# Fitting a Three-Helix Minibinder to a MarR Family Regulator

The surface covered here is a greasy groove with a charged rim. Its floor is built from the target's helices, which present leucines, valines and phenylalanines, and a loop adds a tryptophan and a leucine at one side. Arginines, a lysine and a glutamate stand around the edge. The target is a MarR family winged helix-turn-helix transcriptional regulator from Alicyclobacillus, and the binder is a 65-residue minibinder of three helices. Structures and outcomes alike are computed, not measured: each verdict rests on a predicted model of the complex and on how favorable its interface looks.

Target sequence: MFEDKDQTPAHKLFQSFMRFRRVHWLGPRASGRKPSDIRVLFVIRRGEKHHASGYKVSEISELLHVAVPTVTQLIKGLEASGYVERRVDESDKRVTRVRLTEKGQAEIVKARSETLQSLNGLVEYLGAEQSEQLAHLLAQVCQYYQGSEERLMSGEEHR

Starting binder sequence: MSLSEFLREFRRFLRRRRENGEPPDLDAVLMFLVAFIMYKRSGGEGPDEFEDLLDEFLIFLYSRR

In the starting model, binder helix 2 lies along the groove. Its L30 packs on target F20 and L138, its F36 on target L116, L119, N120 and V123, and its R41 pairs with target E132. Binder helix 3 adds E51 and D55, which form salt bridges with target R112, and Y62, which rests on target P35, I38 and R39. Binder helix 1 contributes little beyond R15 and R18, both close to target R46, a like charge. Each step below alters the best design so far, called the parent.

1. The first step combines two mutations, I37V in binder helix 2 and I59L in helix 3. In the parent, I37 packs on target S131 and A135, while I59 packs on target F42 and V43. The predicted interface of the double mutant is likely worse than the parent's, so the starting design remains the parent. V37 keeps A135 but loses S131, whereas L59 keeps both its contacts. Valine is one carbon shorter than isoleucine and may fill its site less well, though the two mutations are not separated.

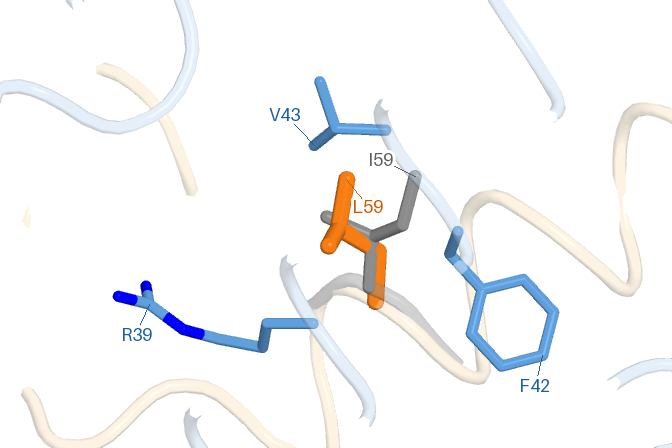
Binder mutation I59L near target R39, F42 and V43, with the old side chain gray, the new one orange and the target's residues blue. Throughout, dashed lines are the polar contacts of just the one model drawn; the description keeps to bonds found in a majority of the models.

2. Three mutations come together: R17K in helix 1, L30F in helix 2 and Y62F in helix 3. R17 has no steady target contact; L30 packs on target F20 and L138, and Y62 on target P35, I38 and R39. Against the target, the triple mutant is predicted to perform better than the parent, and it becomes the new parent. F30 now reaches target F17, F20, L138, V141 and C142, and F62 adds G27 and P28 to its earlier contacts. K17 still touches nothing steadily. A larger ring at 30 and a less polar one at 62 plausibly suit these nonpolar surroundings, but the credit cannot be divided.

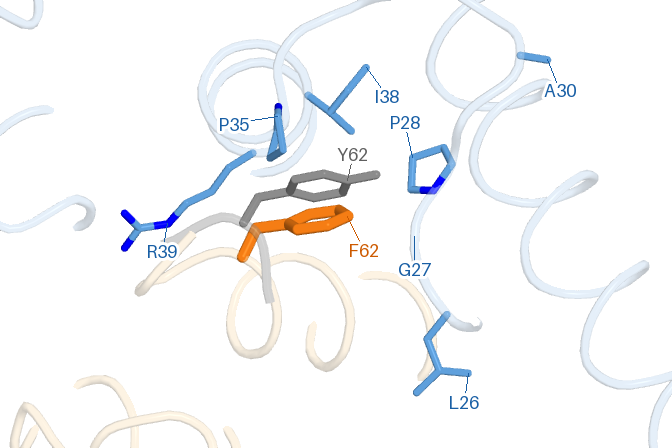
Binder mutation Y62F near target L26, G27, P28, A30, P35, I38 and R39.

3. D27M changes a single residue near the start of helix 2. The aspartate it replaces only grazes target C142. The D27M form of the binder is predicted to grip the target more tightly, and it is carried forward as the parent. M27 packs on target C142 and Y145, while nearby F30 gives up its own contact with C142. Since this mutation stands alone, the gain belongs to it. The likely reason is that a long, nonpolar side chain covers this patch better than a short, charged one.

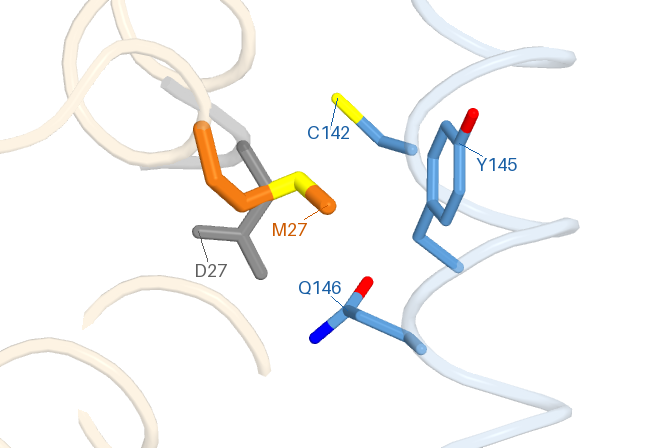
Binder mutation D27M near target C142, Y145 and Q146.

4. This step joins F13L in helix 1, L33H in helix 2 and E56S in helix 3. F13 has only a marginal contact with target Q146, L33 packs on target W25 and L138, and E56 lies loosely near target R46. The triple mutant's affinity for the target is estimated to be much lower than the parent's, and the parent stays. H33 holds W25 and picks up L119 but loses L138; S56 gains a hydrogen bond to R46; L13 has no steady contact. A polar imidazole among nonpolar neighbors is a plausible cause, although the other two mutations may share in it.

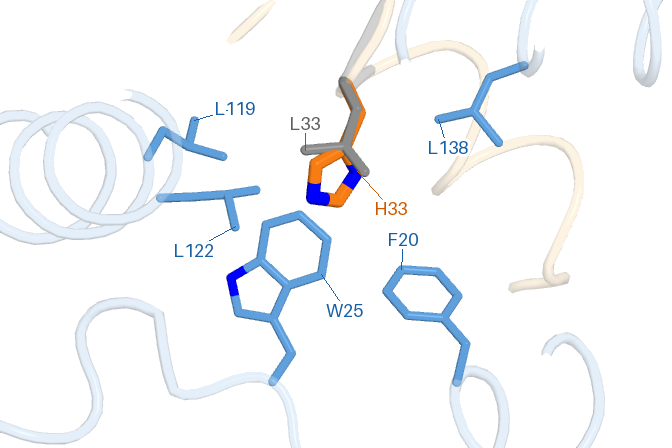
Binder mutation L33H near target F20, W25, L119, L122 and L138.

5. R12K in helix 1, F36H in helix 2 and R65V at the C-terminal end are tried together. R12 makes no steady contact and R65 only skims target H24, but F36 packs on target L116, L119, N120 and V123. The combined variant is predicted to behave as a badly compromised binder, so the parent is unchanged. H36 keeps L119 and forms a hydrogen bond to N120, but its packing on L116 and V123 is gone. Neither K12 nor V65 has a steady contact. Histidine is smaller and more polar than phenylalanine, which probably costs more here than one hydrogen bond returns.

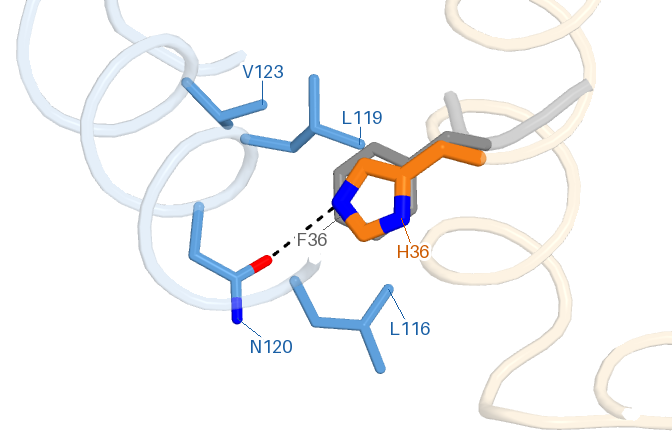
Binder mutation F36H near target L116, L119, N120 and V123.

6. E19N, at the end of helix 1, is paired with K40R in helix 2. The backbone of residue 19 hydrogen-bonds to target H65, and the K40 side chain hydrogen-bonds to target N120. The predicted interface of the double mutant is likely equal to the parent's, and the parent is kept. N19 retains its backbone bond, and R40 retains N120 while also packing on V123. Elsewhere, binder R18 gains a hydrogen bond to the backbone of target L63. The contacts do not show why these additions bring no predicted gain.

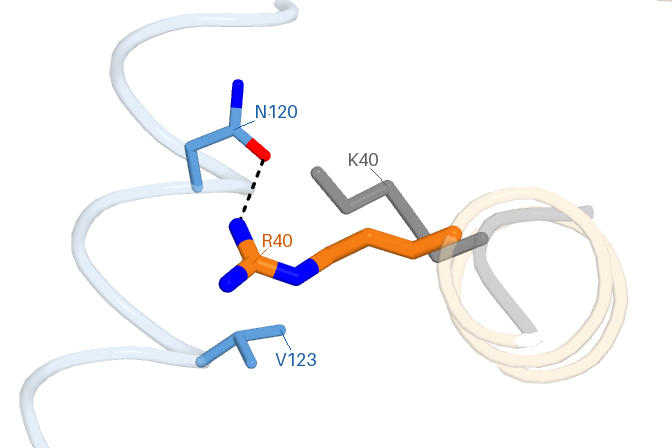
Binder mutation K40R near target N120 and V123.

7. Two helix 3 mutations are made, D55V and F62L. D55 packs on target F42 and forms a salt bridge with target R112; F62 packs on target G27, P28, P35, I38 and R39. Against the target, the double mutant is predicted to perform worse than the parent, which stays in place. V55 still packs on F42 but cannot pair with R112, and L62 keeps only P28 and R39. The lost charge pair and the lost aromatic ring are both plausible causes, and this step cannot weigh one against the other.

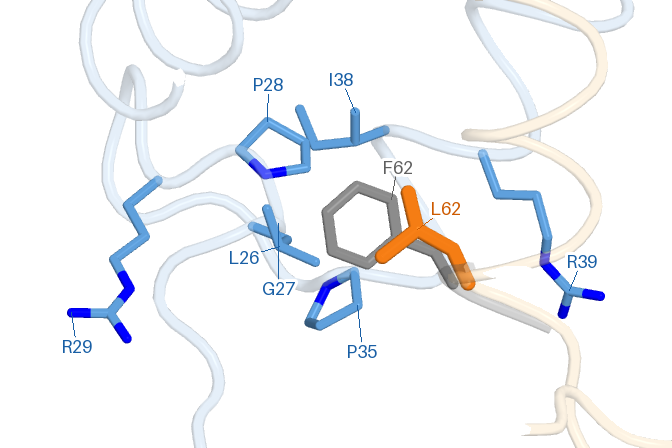
Binder mutation F62L near target L26, G27, P28, R29, P35, I38 and R39.

8. K40Y in helix 2 is combined with L53V in helix 3. K40 hydrogen-bonds to target N120, and L53 has no steady target contact. The double mutant is predicted to grip the target more tightly, and it becomes the new parent. Y40 gives up the bond to N120 and packs on V123 instead, V53 still touches nothing steadily, and binder L54 loses its packing on target T115. An uncharged aromatic ring may suit the ground beside V123 better than lysine does, but a contribution from L53V cannot be excluded.

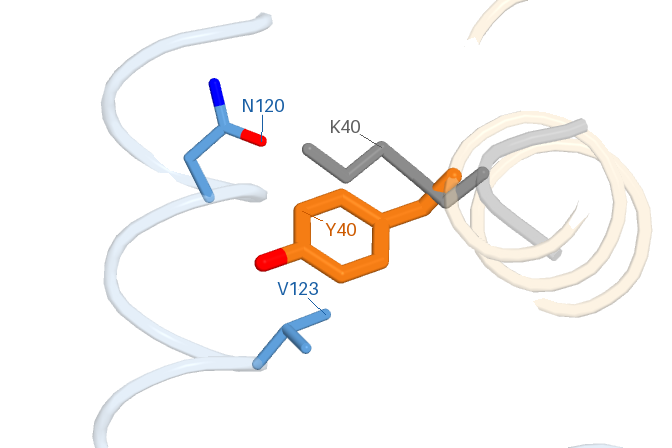
Binder mutation K40Y near target N120 and V123.

9. R41K is a single mutation toward the end of helix 2. R41 packs on target E132 and forms a salt bridge with it. The R41K variant's affinity for the target is estimated to be close to the parent's, and the parent is retained. K41 keeps both the packing and the salt bridge. The simplest reading is that E132 needs a long, positively charged partner, and that either residue will serve.

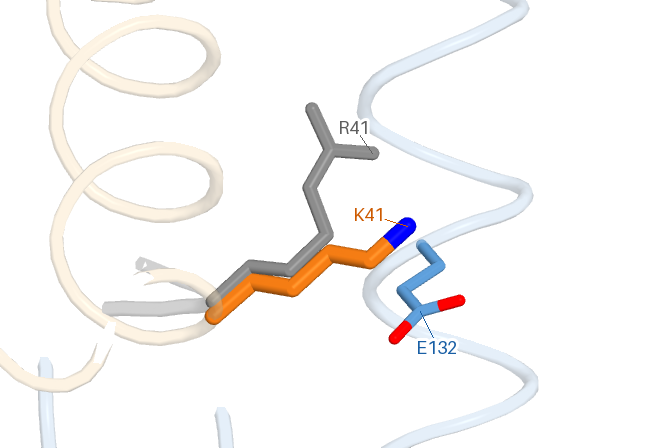
Binder mutation R41K near target E132.

10. L58F and L61K sit one turn apart on helix 3. L58 packs on target F42, and L61 on target L26. The double mutant is predicted to behave as a compromised binder, and the parent stands. Yet F58 touches P28 and A111 as well as F42, while K61 packs on W25 and hydrogen-bonds to the backbone of L26. Binder R18 also packs on target L63. The contacts alone do not explain the decline.

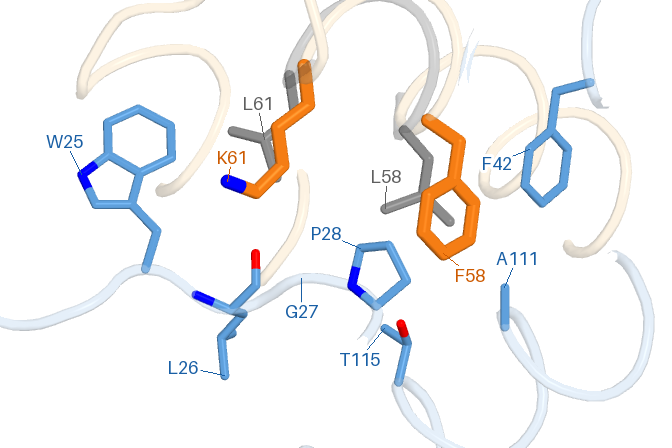
Binder mutations L58F and L61K near target W25, L26, G27, P28, F42, A111 and T115.

11. Three residues become valine: F30V and L33V in helix 2, and L58V in helix 3. F30 packs on target F17, F20, L138 and V141, L33 on target F20, W25 and L138, and L58 on target F42. The predicted interface of the triple mutant is likely much worse than the parent's, so the parent remains. V30 retains only L138 and V33 only W25, while V58 keeps F42 and adds P28. Binder V34 and F36 each lose a contact too. Valine is nonpolar but small, so the groove is probably left underfilled.

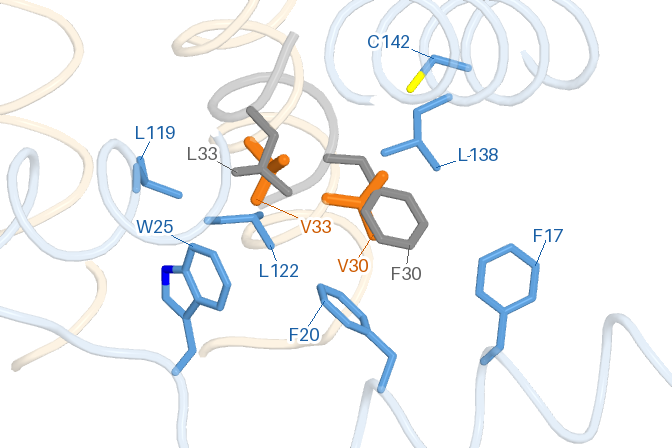
Binder mutations F30V and L33V near target F17, F20, W25, L119, L122, L138 and C142.

12. Y40R in helix 2 joins F50R and F62N in helix 3. Y40 packs on target V123, F50 only brushes target L116, and F62 packs on target L26, G27, P35, I38 and R39. Against the target, the triple mutant is predicted to perform far worse than the parent, which is kept. R40 holds V123 and adds a hydrogen bond to N120 and a salt bridge with E124, but R50 has no steady contact and N62 keeps only P35 and I38. The new polar contacts evidently do not compensate in the model; a small polar side chain at 62 is one likely cost.

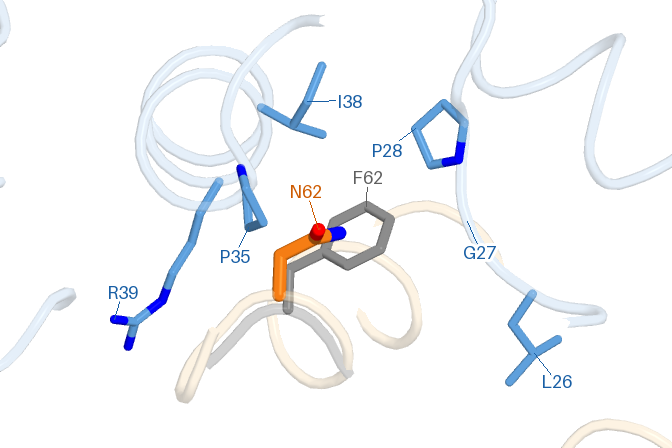
Binder mutation F62N near target L26, G27, P28, P35, I38 and R39.

13. F32Y in helix 2 is paired with F62Q in helix 3. F32 packs on target L119, and F62 on target L26, G27, P35, I38 and R39. The double mutant is predicted to grip the target far less tightly, and the parent is unchanged. Y32 still packs on L119, but Q62 makes only faint contact with G27, P28 and P35. The loss of packing at 62 is the more visible change, probably because a polar amide is a poor substitute for an aromatic ring there.

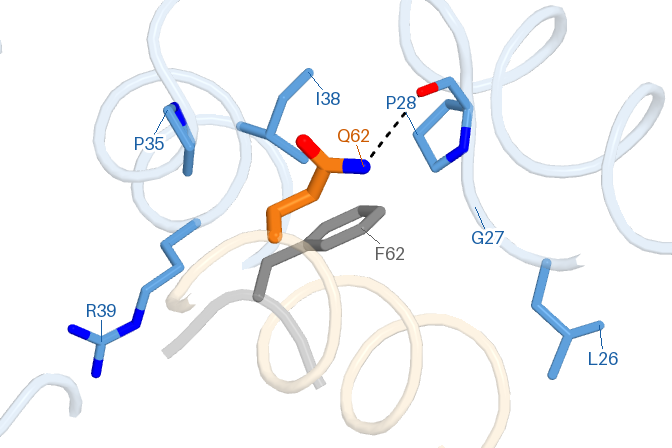
Binder mutation F62Q near target L26, G27, P28, P35, I38 and R39.

14. R41N in helix 2 is combined with E51K and L58F in helix 3. R41 packs on and pairs with target E132, E51 forms salt bridges with target K49 and R112, and L58 packs on target F42. The triple mutant's affinity for the target is estimated to be much lower than the parent's, and the parent stays. N41 and K51 are left with only slight contacts, to E132 and R112 respectively, while F58 packs on F42 and T115. Lost charge pairing is the likely main cause, since K51 now faces positive residues, but the three mutations are not separated.

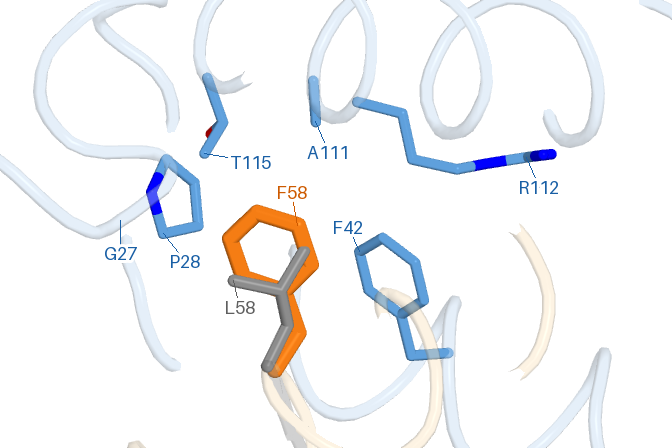
Binder mutation L58F near target G27, P28, F42, A111, R112 and T115.

15. R65Q alters only the last residue of the binder. R65 has no steady contact with the target. The R65Q variant is predicted to behave as a binder equivalent to the parent, which is retained. Q65 has no steady contact either, so removing the charge at this position appears to matter little.

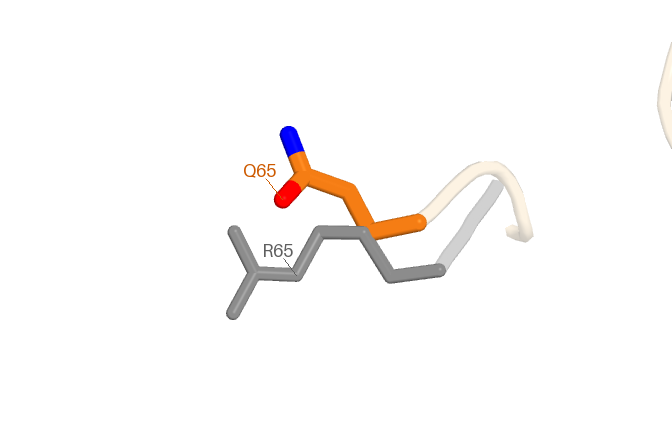
Binder mutation R65Q, with no target residue close enough to be drawn.

16. F13Y is a single mutation in helix 1. F13 lies at the margin of the interface, just within reach of target Q146 and E149. The predicted interface of the F13Y form is likely equal to the parent's, and the parent is kept. Y13 still grazes Q146 but not E149, and binder R65 now packs on target P35. The added hydroxyl forms no listed bond to the target, which fits the lack of a predicted effect.

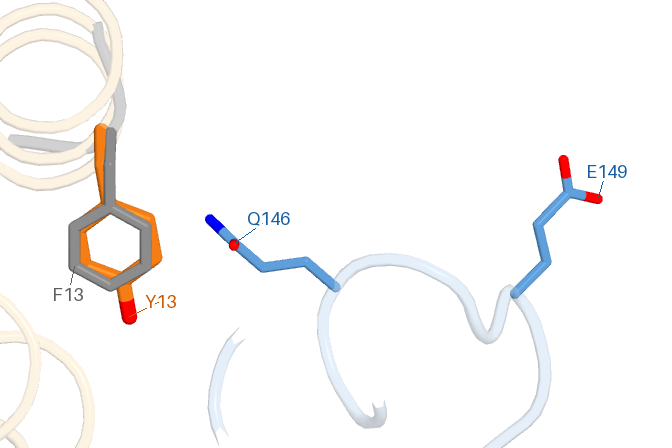
Binder mutation F13Y near target Q146 and E149.

The best design overall is therefore the parent established in step 8. It carries R17K, D27M, L30F, K40Y, L53V and Y62F, and is predicted to be far better than the starting design.

Final binder sequence: MSLSEFLREFRRFLRRKRENGEPPDLMAVFMFLVAFIMYYRSGGEGPDEFEDVLDEFLIFLFSRR

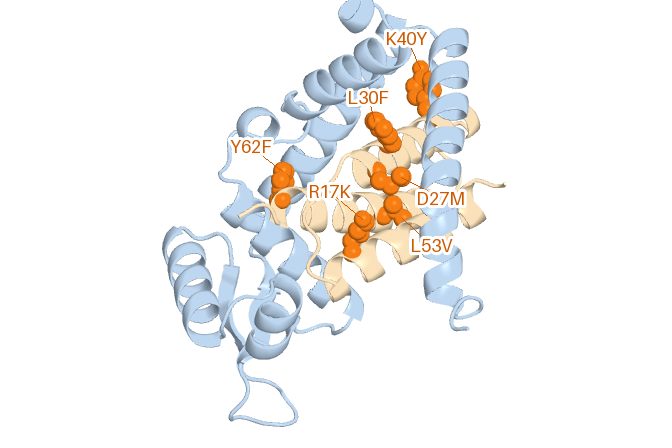
The whole final complex, with the target pale blue, the binder pale orange and the side chains that differ from the start shown as orange spheres.

What this target wants, as far as the predictions show, is a nonpolar helix 2 with well-placed charges around it. They favor large nonpolar side chains at binder 30, 33 and 36, facing target F20, W25, L138, L119 and V123: phenylalanine at 30 and 36, leucine at 33. Valine or histidine appears there only in variants that fare much worse, always in company. At 27, methionine over target C142 is favored on its own evidence. At 40, tyrosine beside V123 looks better than lysine, with some doubt because L53V came with it.

At 62, the predictions favor phenylalanine against target L26, P35 and I38; leucine, asparagine and glutamine all occur in losing combinations. Leucine at 58 is the safer choice, though its replacements were never tested alone. Around the rim, keep a long positive side chain at 41 for target E132, and acids at 51 and 55 for target R112. The case for 41 is firmest for the arginine-lysine swap; the cases for 51 and 55 rest on combined mutations. Positions 13 and 65 tolerate the single changes tried. Above all, avoid shrinking or polarizing the side chains in the groove, and do not assume that an extra contact means a better predicted binder.